# Mutations in a minibinder against a Zunongwangia lipocalin-like protein

One tyrosine stood out on the strands of the target, a lipocalin-like domain-containing protein from Zunongwangia: it offered the starting binder both a ring to pack against and a hydrogen-bonding group.

Target sequence: MKKLFLMPMLLVCFLVSSCGSDDDNDPKVSNNLSGTWEVSDVYYEGDANIGEMNYQFIGQSVSFDDYIFVFNNDGTFTSSGAYTAELTMIMNGQEYTIEEAVPYSSVSGNYSIVEDILYFETASEEQEVEIIELSSNRMILNVSGSAALTGGLEGIANVDVMEITLQKQ

Starting binder, 71 residues: MNFDFDSDDDDDKKLLEKLKKLLKKIEKIVKEINENGDDEFSDEEIEELIKFGLLLFKYIPMRALFGGEAR

Here is the predicted structure of the unmutated complex.
């Protein structure tokens, strides 16, 4: 859809971009995005409901193992790494905290930007995130919209906020 | 290739199955508490509620940001 149009437009921009694609409706952020970015913070909060039982949760990163994103000029990206988060759950007025390692992962795919939305296509999944801040050395992404749980878990949990802070290398 | 020793693929599928089983237990616990009164969970019930919540919290980050979910 939009990402499909932007991906071909980006590729064509290498062939035709000398003709003025820099002034096209492409987001102003394109000159800042390319490069290697390290994740320096991950924060999320949300809730889950089962009947009248409510769980509230907060995730806060505490350490990283080379969690990076690489955005290439050809419209491709890679991401890899791991991090550890402190998970705080509030259930029935009680608070429970653990540290949880988020598994090491490696993904690749295509990206595109329209205004302040960053679109990803990985494997067979499409995802969009909001660019809250983008400068020459810092980026904050908001993964708005909750994780939809499938397989009989639909509508149980909502992730209200998920913010990822990245620093350019 | 998904072997028993390939923990990433097996863990995701097993995690979802564990969540489904725990969800059924939790729904039963919550139903019984609602029918009997408002706030008396046994220690065993509290352990199950905590286990479900923590497992769900582990699953949520794997689903909410790419890299933990492929279709």
């Amino acid at each position: 859809m939009k990402k499909l149009f932007l991906m071909p437009m980006l590729l064509v921009c290498f062939l035709v971009s000398s003709c003025g694609s820099d002034d096209d409706n492409d987001p102003k952020v394109s000159n800042n995005l390319s490069g290697t970015w390290e994740v320096s913070d991950v924060y999320y909060e949300g809730d889950a409901n089962i009947g009248e039982m409510n769980y509230q949760f907060i995730g806060q990163s505490v350490s990283f193992d080379d969690y990076i994103f690489v955005f290439n000029n050809d419209g491709t990206f890679t991401s890899s790494g791991a991090y550890t988060a402190e998970l705080t759950m509030i259930m029935n007025g009680q608070e429970y905290t653990i540290e949880e390692a988020v598994p090491y992962s490696s993904v690749s795919g295509n990206y595109s930007i329209v205004e302040d939305i960053l679109y990803f296509e990985t494997a067979s999944e499409e995802q969009e995130v909001e660019i809250i801040e983008l400068s020459s050395n810092r980026m904050i992404l908001n993964v708005s919209g909750s994780a939809a749980l499938t397989g009989g878990l639909e509508g149980i949990a909502n992730v209200d906020v998920m913010e990822i802070t990245l620093q350019k290398q | 290739m998904n072997f028993d020793f390939d923990s990433d693929d097996d863990d995701d599928k097993k995690l979802l199955e564990k969540l489904k089983k725990l969800l059924k237990k939790i729904e039963k616990i919550v139903k019984e508490i609602n029918e009997n009164g408002d706030d008396e969970f046994s220690d065993e019930e509290i352990e199950e509620l905590i286990k479900f919540g923590l497992l769900l919290f582990k699953y949520i980050p794997m689903r909410a940001l790419f890299g933990g979910e492929a279709r």

All structures and outcomes here are predictions, with no affinity measurements behind them.

That tyrosine was target Y55. The binder's first helix lay against target I50, L153 and I156. Its second helix crossed the strands bearing Y55, and the following loop reached target F69 and F120. Each mutant was built on the running best and compared with it.

## I60L

I60L, in the second helix, was predicted to be neutral. Isoleucine had packed against target F57, A157 and V159. In a shifted pose, leucine kept V159 and reached L149, apparently trading one hydrophobic fit for an equivalent one. The starting design remained the running best.

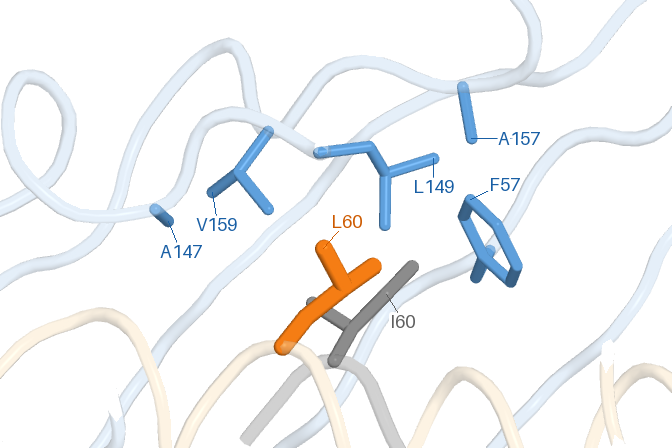
I60L near target F57, L149, A157 and V159, with the old side chain gray, the new one orange and target residues blue. Here and below, any dashes link polar atoms that lie close in one sampled model; the text follows the consensus of the predictions, so the two can differ.

## G53H

The prediction for G53H was neutral, and it was not kept. This second-helix glycine had only grazed target Y55 and M89. Histidine hydrogen-bonded to Y55 and packed against it, F57 and M89. However, the pose moved and binder F52 lost target Y55, which may have offset the gain.

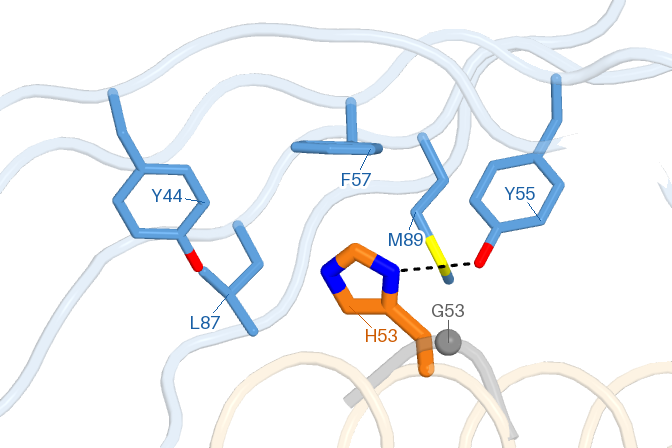
G53H with target Y55, F57 and M89, the old binder overlaid on the new pose.

## L19I+L49Y+R63K+F66W

Together, L19I+L49Y+R63K+F66W were predicted to be deleterious and were discarded. Binder L19 had packed on target L153, and binder L49 on target M53 and M91, while binder R63 lay at the margin. In the loop, binder F66 had sat among target F69, F77, V107 and F120. Tryptophan may have crowded that spot, but no reliable pose emerged and no single mutation could be blamed.

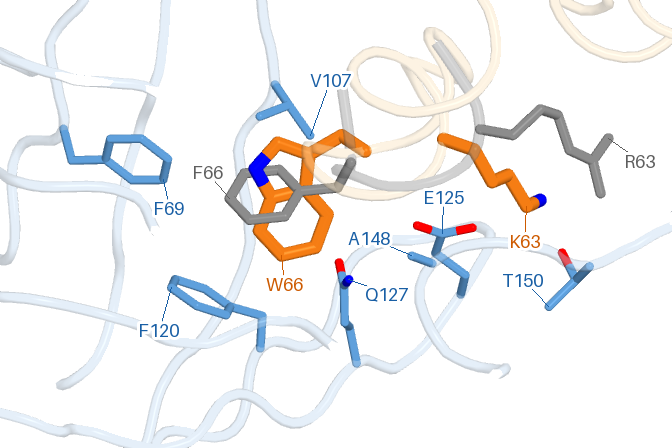
F66W and R63K with target F69, V107, F120, A148 and T150.

## L54Y

L54Y was predicted to be neutral. Tyrosine preserved this second-helix position's packing on target I98, and added packing and a hydrogen bond with target E100. The extra contacts brought no evident advantage, and leucine stayed.

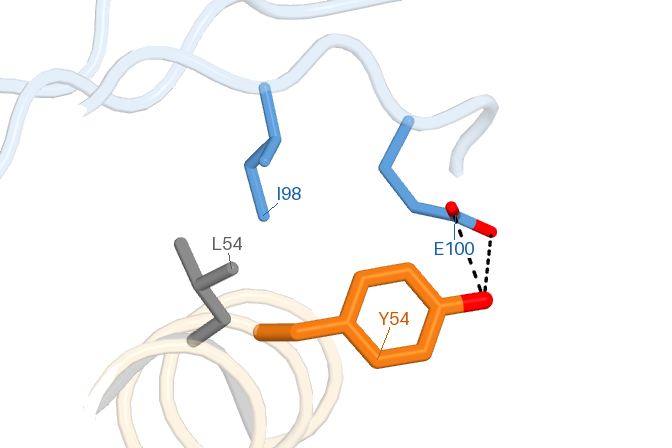
L54Y beside target I98 and E100.

## F57W

Enlarging binder F57 through F57W was also predicted to be neutral. Phenylalanine had packed against target F57 and L87; tryptophan held both and extended to Y44, I58 and G59. The strands seemed to have room for a larger ring without rewarding it, so the running best was unchanged.

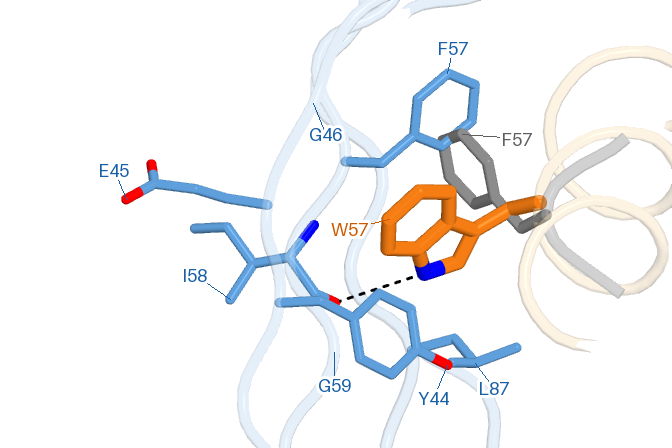
F57W among target Y44, F57, I58, G59 and L87.

## F52G+L56A+Y59R+F66I

The combination F52G+L56A+Y59R+F66I was predicted to be deleterious and was dropped. In the second helix, binder F52 had covered target I50 and Y55, binder L56 had met target A157, and binder Y59 target L149. The loop's F66 ring was replaced too. Losing so much nonpolar surface plausibly explained the result, although the mutant could not be placed with confidence.

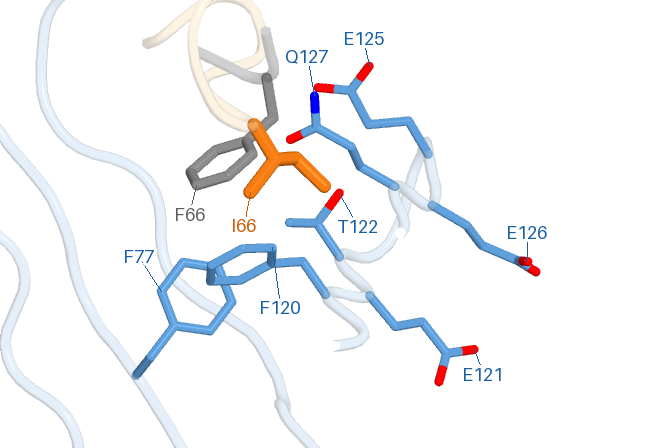
F66I near target F77, F120, T122 and Q127.

## P61M

P61M was predicted to be beneficial and became the running best. Proline had touched target Y44, whereas methionine reached Y83 and M162. Proline also lacks the amide hydrogen that a helix uses for backbone bonding, so the gain may have come from a more regular second helix as well as the new packing.

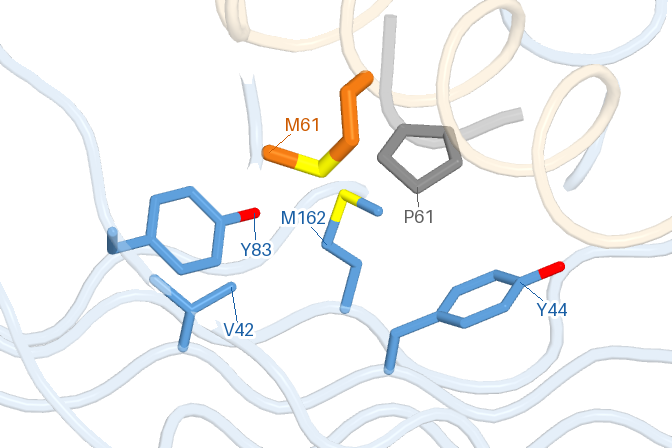
P61M with target Y44, Y83 and M162.

## M61N

At the same position, M61N was predicted to be beneficial and was carried forward. Asparagine gave up target M162 but hydrogen-bonded to Y83 and packed against V102. The backbone of binder G53 also gained a hydrogen bond to target Y55. Both replacements for proline had reached target Y83, and a short amide appeared to suit its hydroxyl better than a nonpolar chain did.

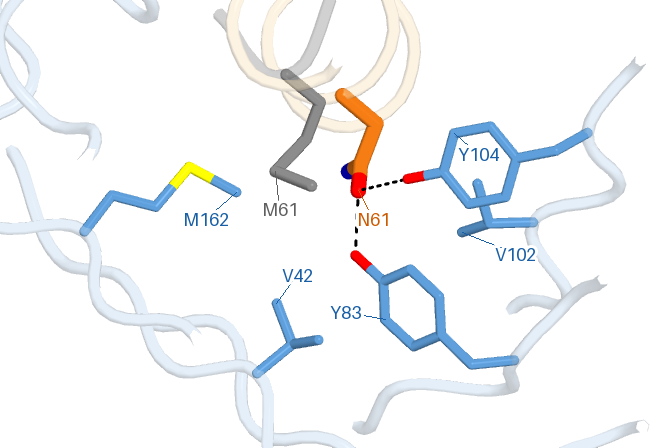
M61N with target Y83, V102 and M162.

## L16Q+K20Q+F52E+E69H

L16Q+K20Q+F52E+E69H was predicted to be strongly deleterious, gave no trustworthy pose and was rejected. In the first helix, binder L16 had packed on target G151 and L153, and binder K20 had hydrogen-bonded to the G151 backbone. Binder E69, in the loop, had bonded to target S124 while lying near the like-charged E125. F52E put a carboxylate where a ring had covered target I50 and Y55. That was a plausible cost, but it was not tested alone.

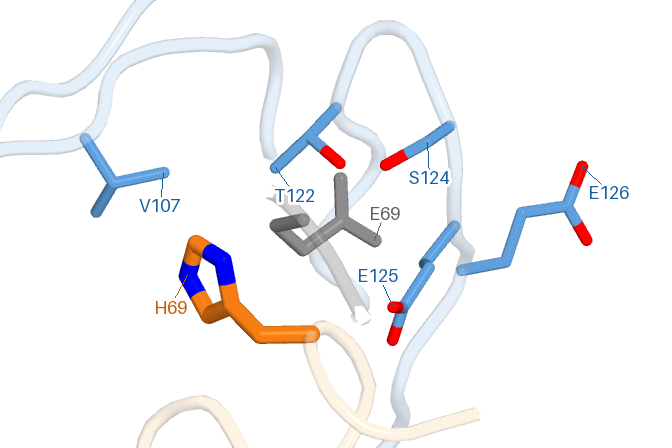
E69H near target S124 and E125.

## Y59Q

A neutral outcome was predicted for Y59Q. Tyrosine had packed against target L149 and L153, and glutamine retained only L149, while binder R63 gained a hydrogen bond to target T150. An aromatic ring thus seemed dispensable at this second-helix position, though the running best kept it.

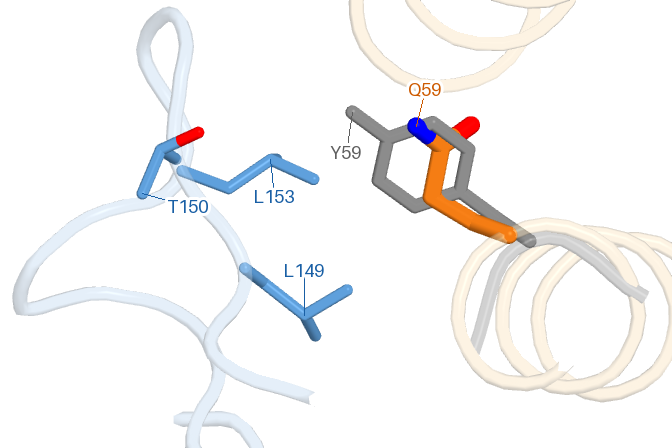
Y59Q beside target L149, T150 and L153.

## L49Y

On its own, L49Y was predicted to be neutral and was not adopted. Tyrosine kept the backbone hydrogen bond to target Y55, which needs no particular side chain, and the packing on M91. It lost leucine's packing on Y55, and the pose shifted, bringing the first helix toward target G152 and I156.

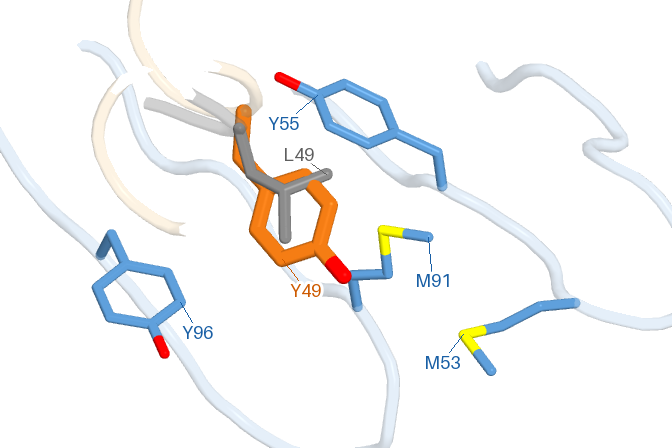
L49Y with target M53, Y55 and M91.

## I60L on the N61 background

With binder N61 in place, I60L was predicted to be beneficial and joined the running best. Leucine kept target Y44 and V159 and exchanged F57 for L149. Binder K20 and F52 gained packing on target I156. The same mutation had been neutral beside proline, when leucine did not reach target Y44, so its value probably depended on how the neighboring residue positioned the helix.

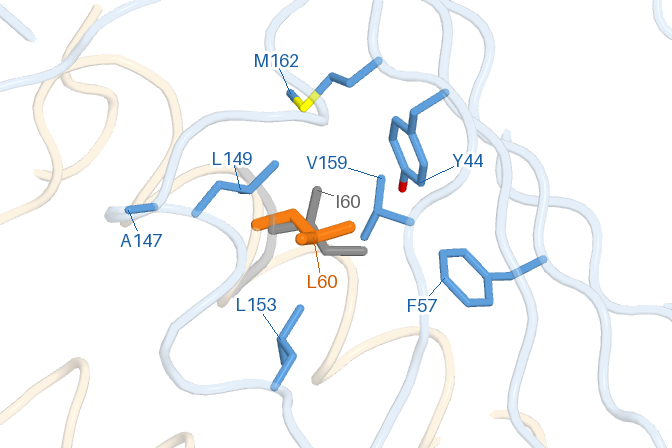
I60L among target Y44, F57, L149 and V159.

## F57H

F57H was predicted to be deleterious, and phenylalanine was retained. By then, that ring packed against target Y44, A85, L87, E100 and V102. Histidine lost A85 and added a hydrogen bond to Y44. Given the earlier tolerance of tryptophan, this largely nonpolar pocket seemed to prefer a large hydrophobic ring to a smaller polar one, even with a new hydrogen bond.

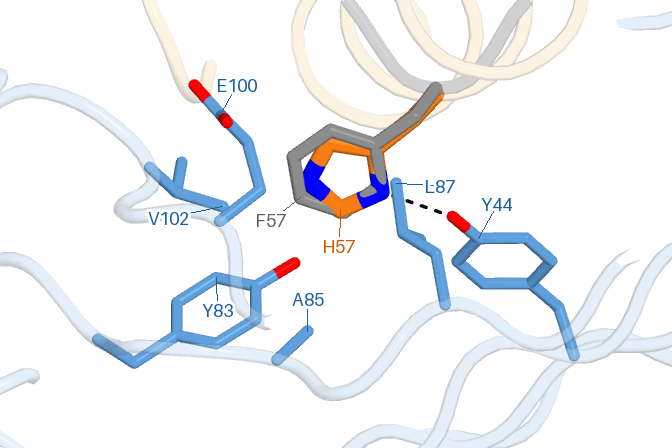
F57H among target Y44, A85, L87, E100 and V102.

## R63K

Taken alone, R63K was predicted to be neutral and left the running best unchanged. Near the end of the second helix, lysine preserved arginine's salt bridge with target E125 and the backbone hydrogen bond to Q127. It lost packing on target L149 and a hydrogen bond to the A148 backbone. Either cation apparently sufficed.

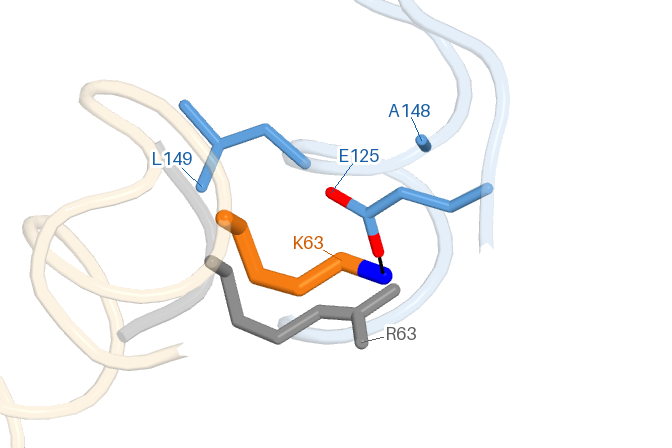
R63K with target E125, A148 and L149.

## L54R+R63K+L65F+F66G

L54R+R63K+L65F+F66G was predicted to be beneficial, and all four mutations were carried forward. Binder R54 kept the packing on target I98 and E100 and added a salt bridge with E100, while binder K63 paired with target E125.

In the loop, binder L65 had touched target F120, Q127 and I164, and binder F66 had packed on target F69 and F120. The new F65 covered target F69, F120, L141 and I164, while G66 made hardly any contact. The aromatic role had in effect moved one residue back, perhaps helped by glycine's flexibility. The gain could not be assigned to any one mutation.

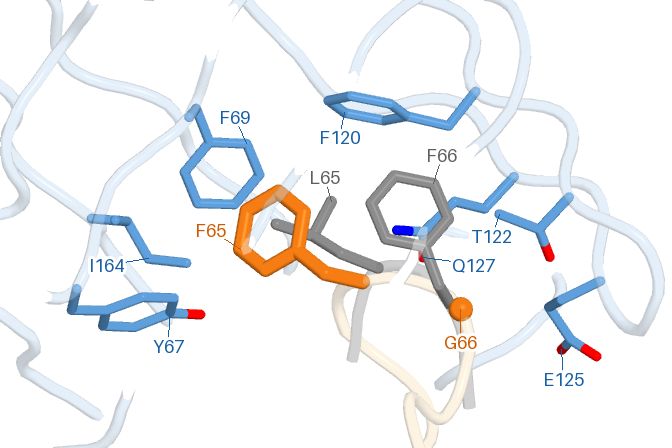
L65F and F66G near target F69, F120, Q127 and I164.

## I26E+I50K+F57L+A64I

I26E+I50K+F57L+A64I was predicted to be strongly deleterious and was not kept. In the first helix, binder E26 all but lost isoleucine's contact with target I50. In the second, binder K50 placed a charge beside target M89 and I98 and gave up Y96. Binder L57 held target Y44 and E100 but lost Y83, A85, L87 and V102. Binder I64 still touched target M162 but lacked alanine's backbone hydrogen bond to Q127. Charges on nonpolar surfaces and an underfilled pocket were likely causes, though their shares were unresolved.

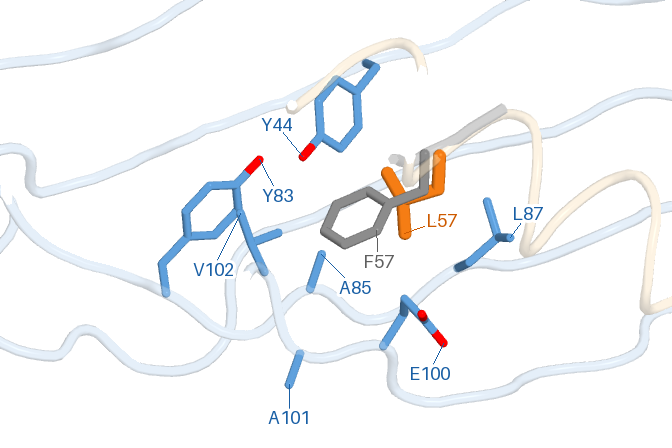
F57L among target Y44, Y83, A85, L87, E100 and V102.

## Final design and preferences of the target

The best design overall differed from the start by L54R+I60L+P61N+R63K+L65F+F66G. Its predicted improvement was large, and its interface was modelled with confidence.

Final binder: MNFDFDSDDDDDKKLLEKLKKLLKKIEKIVKEINENGDDEFSDEEIEELIKFGRLLFKYLNMKAFGGGEAR

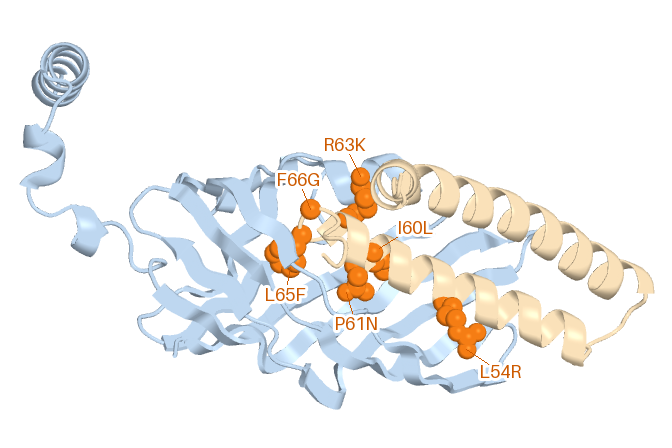
The final complex, with the target pale blue, the binder pale orange and side chains that differ from the start as orange spheres.

The predictions favored a mainly hydrophobic interface centered on the second helix. The best-supported choices were a large nonpolar ring at binder 57 for the pocket around target Y44 and L87, asparagine at 61 to bond with target Y83, and, alongside it, leucine at 60 against target L149 and V159. Nonpolar binder residues 23, 26, 49, 50 and 52 covered target I50, Y55, Y96, I98 and I156, and the backbone at 49 and 53 hydrogen-bonded to Y55.

On the evidence of a combined mutant, the predictions also favored phenylalanine at binder 65 with glycine at 66, facing target F69 and F120, and cations at 54 and 63 opposite target E100 and E125. Larger rings at binder 49, 53, 54 or 57 brought no predicted gain. The models disfavored proline at 61, histidine at 57, and combinations that stripped away nonpolar side chains or put charges in their place at 26, 50 or 52.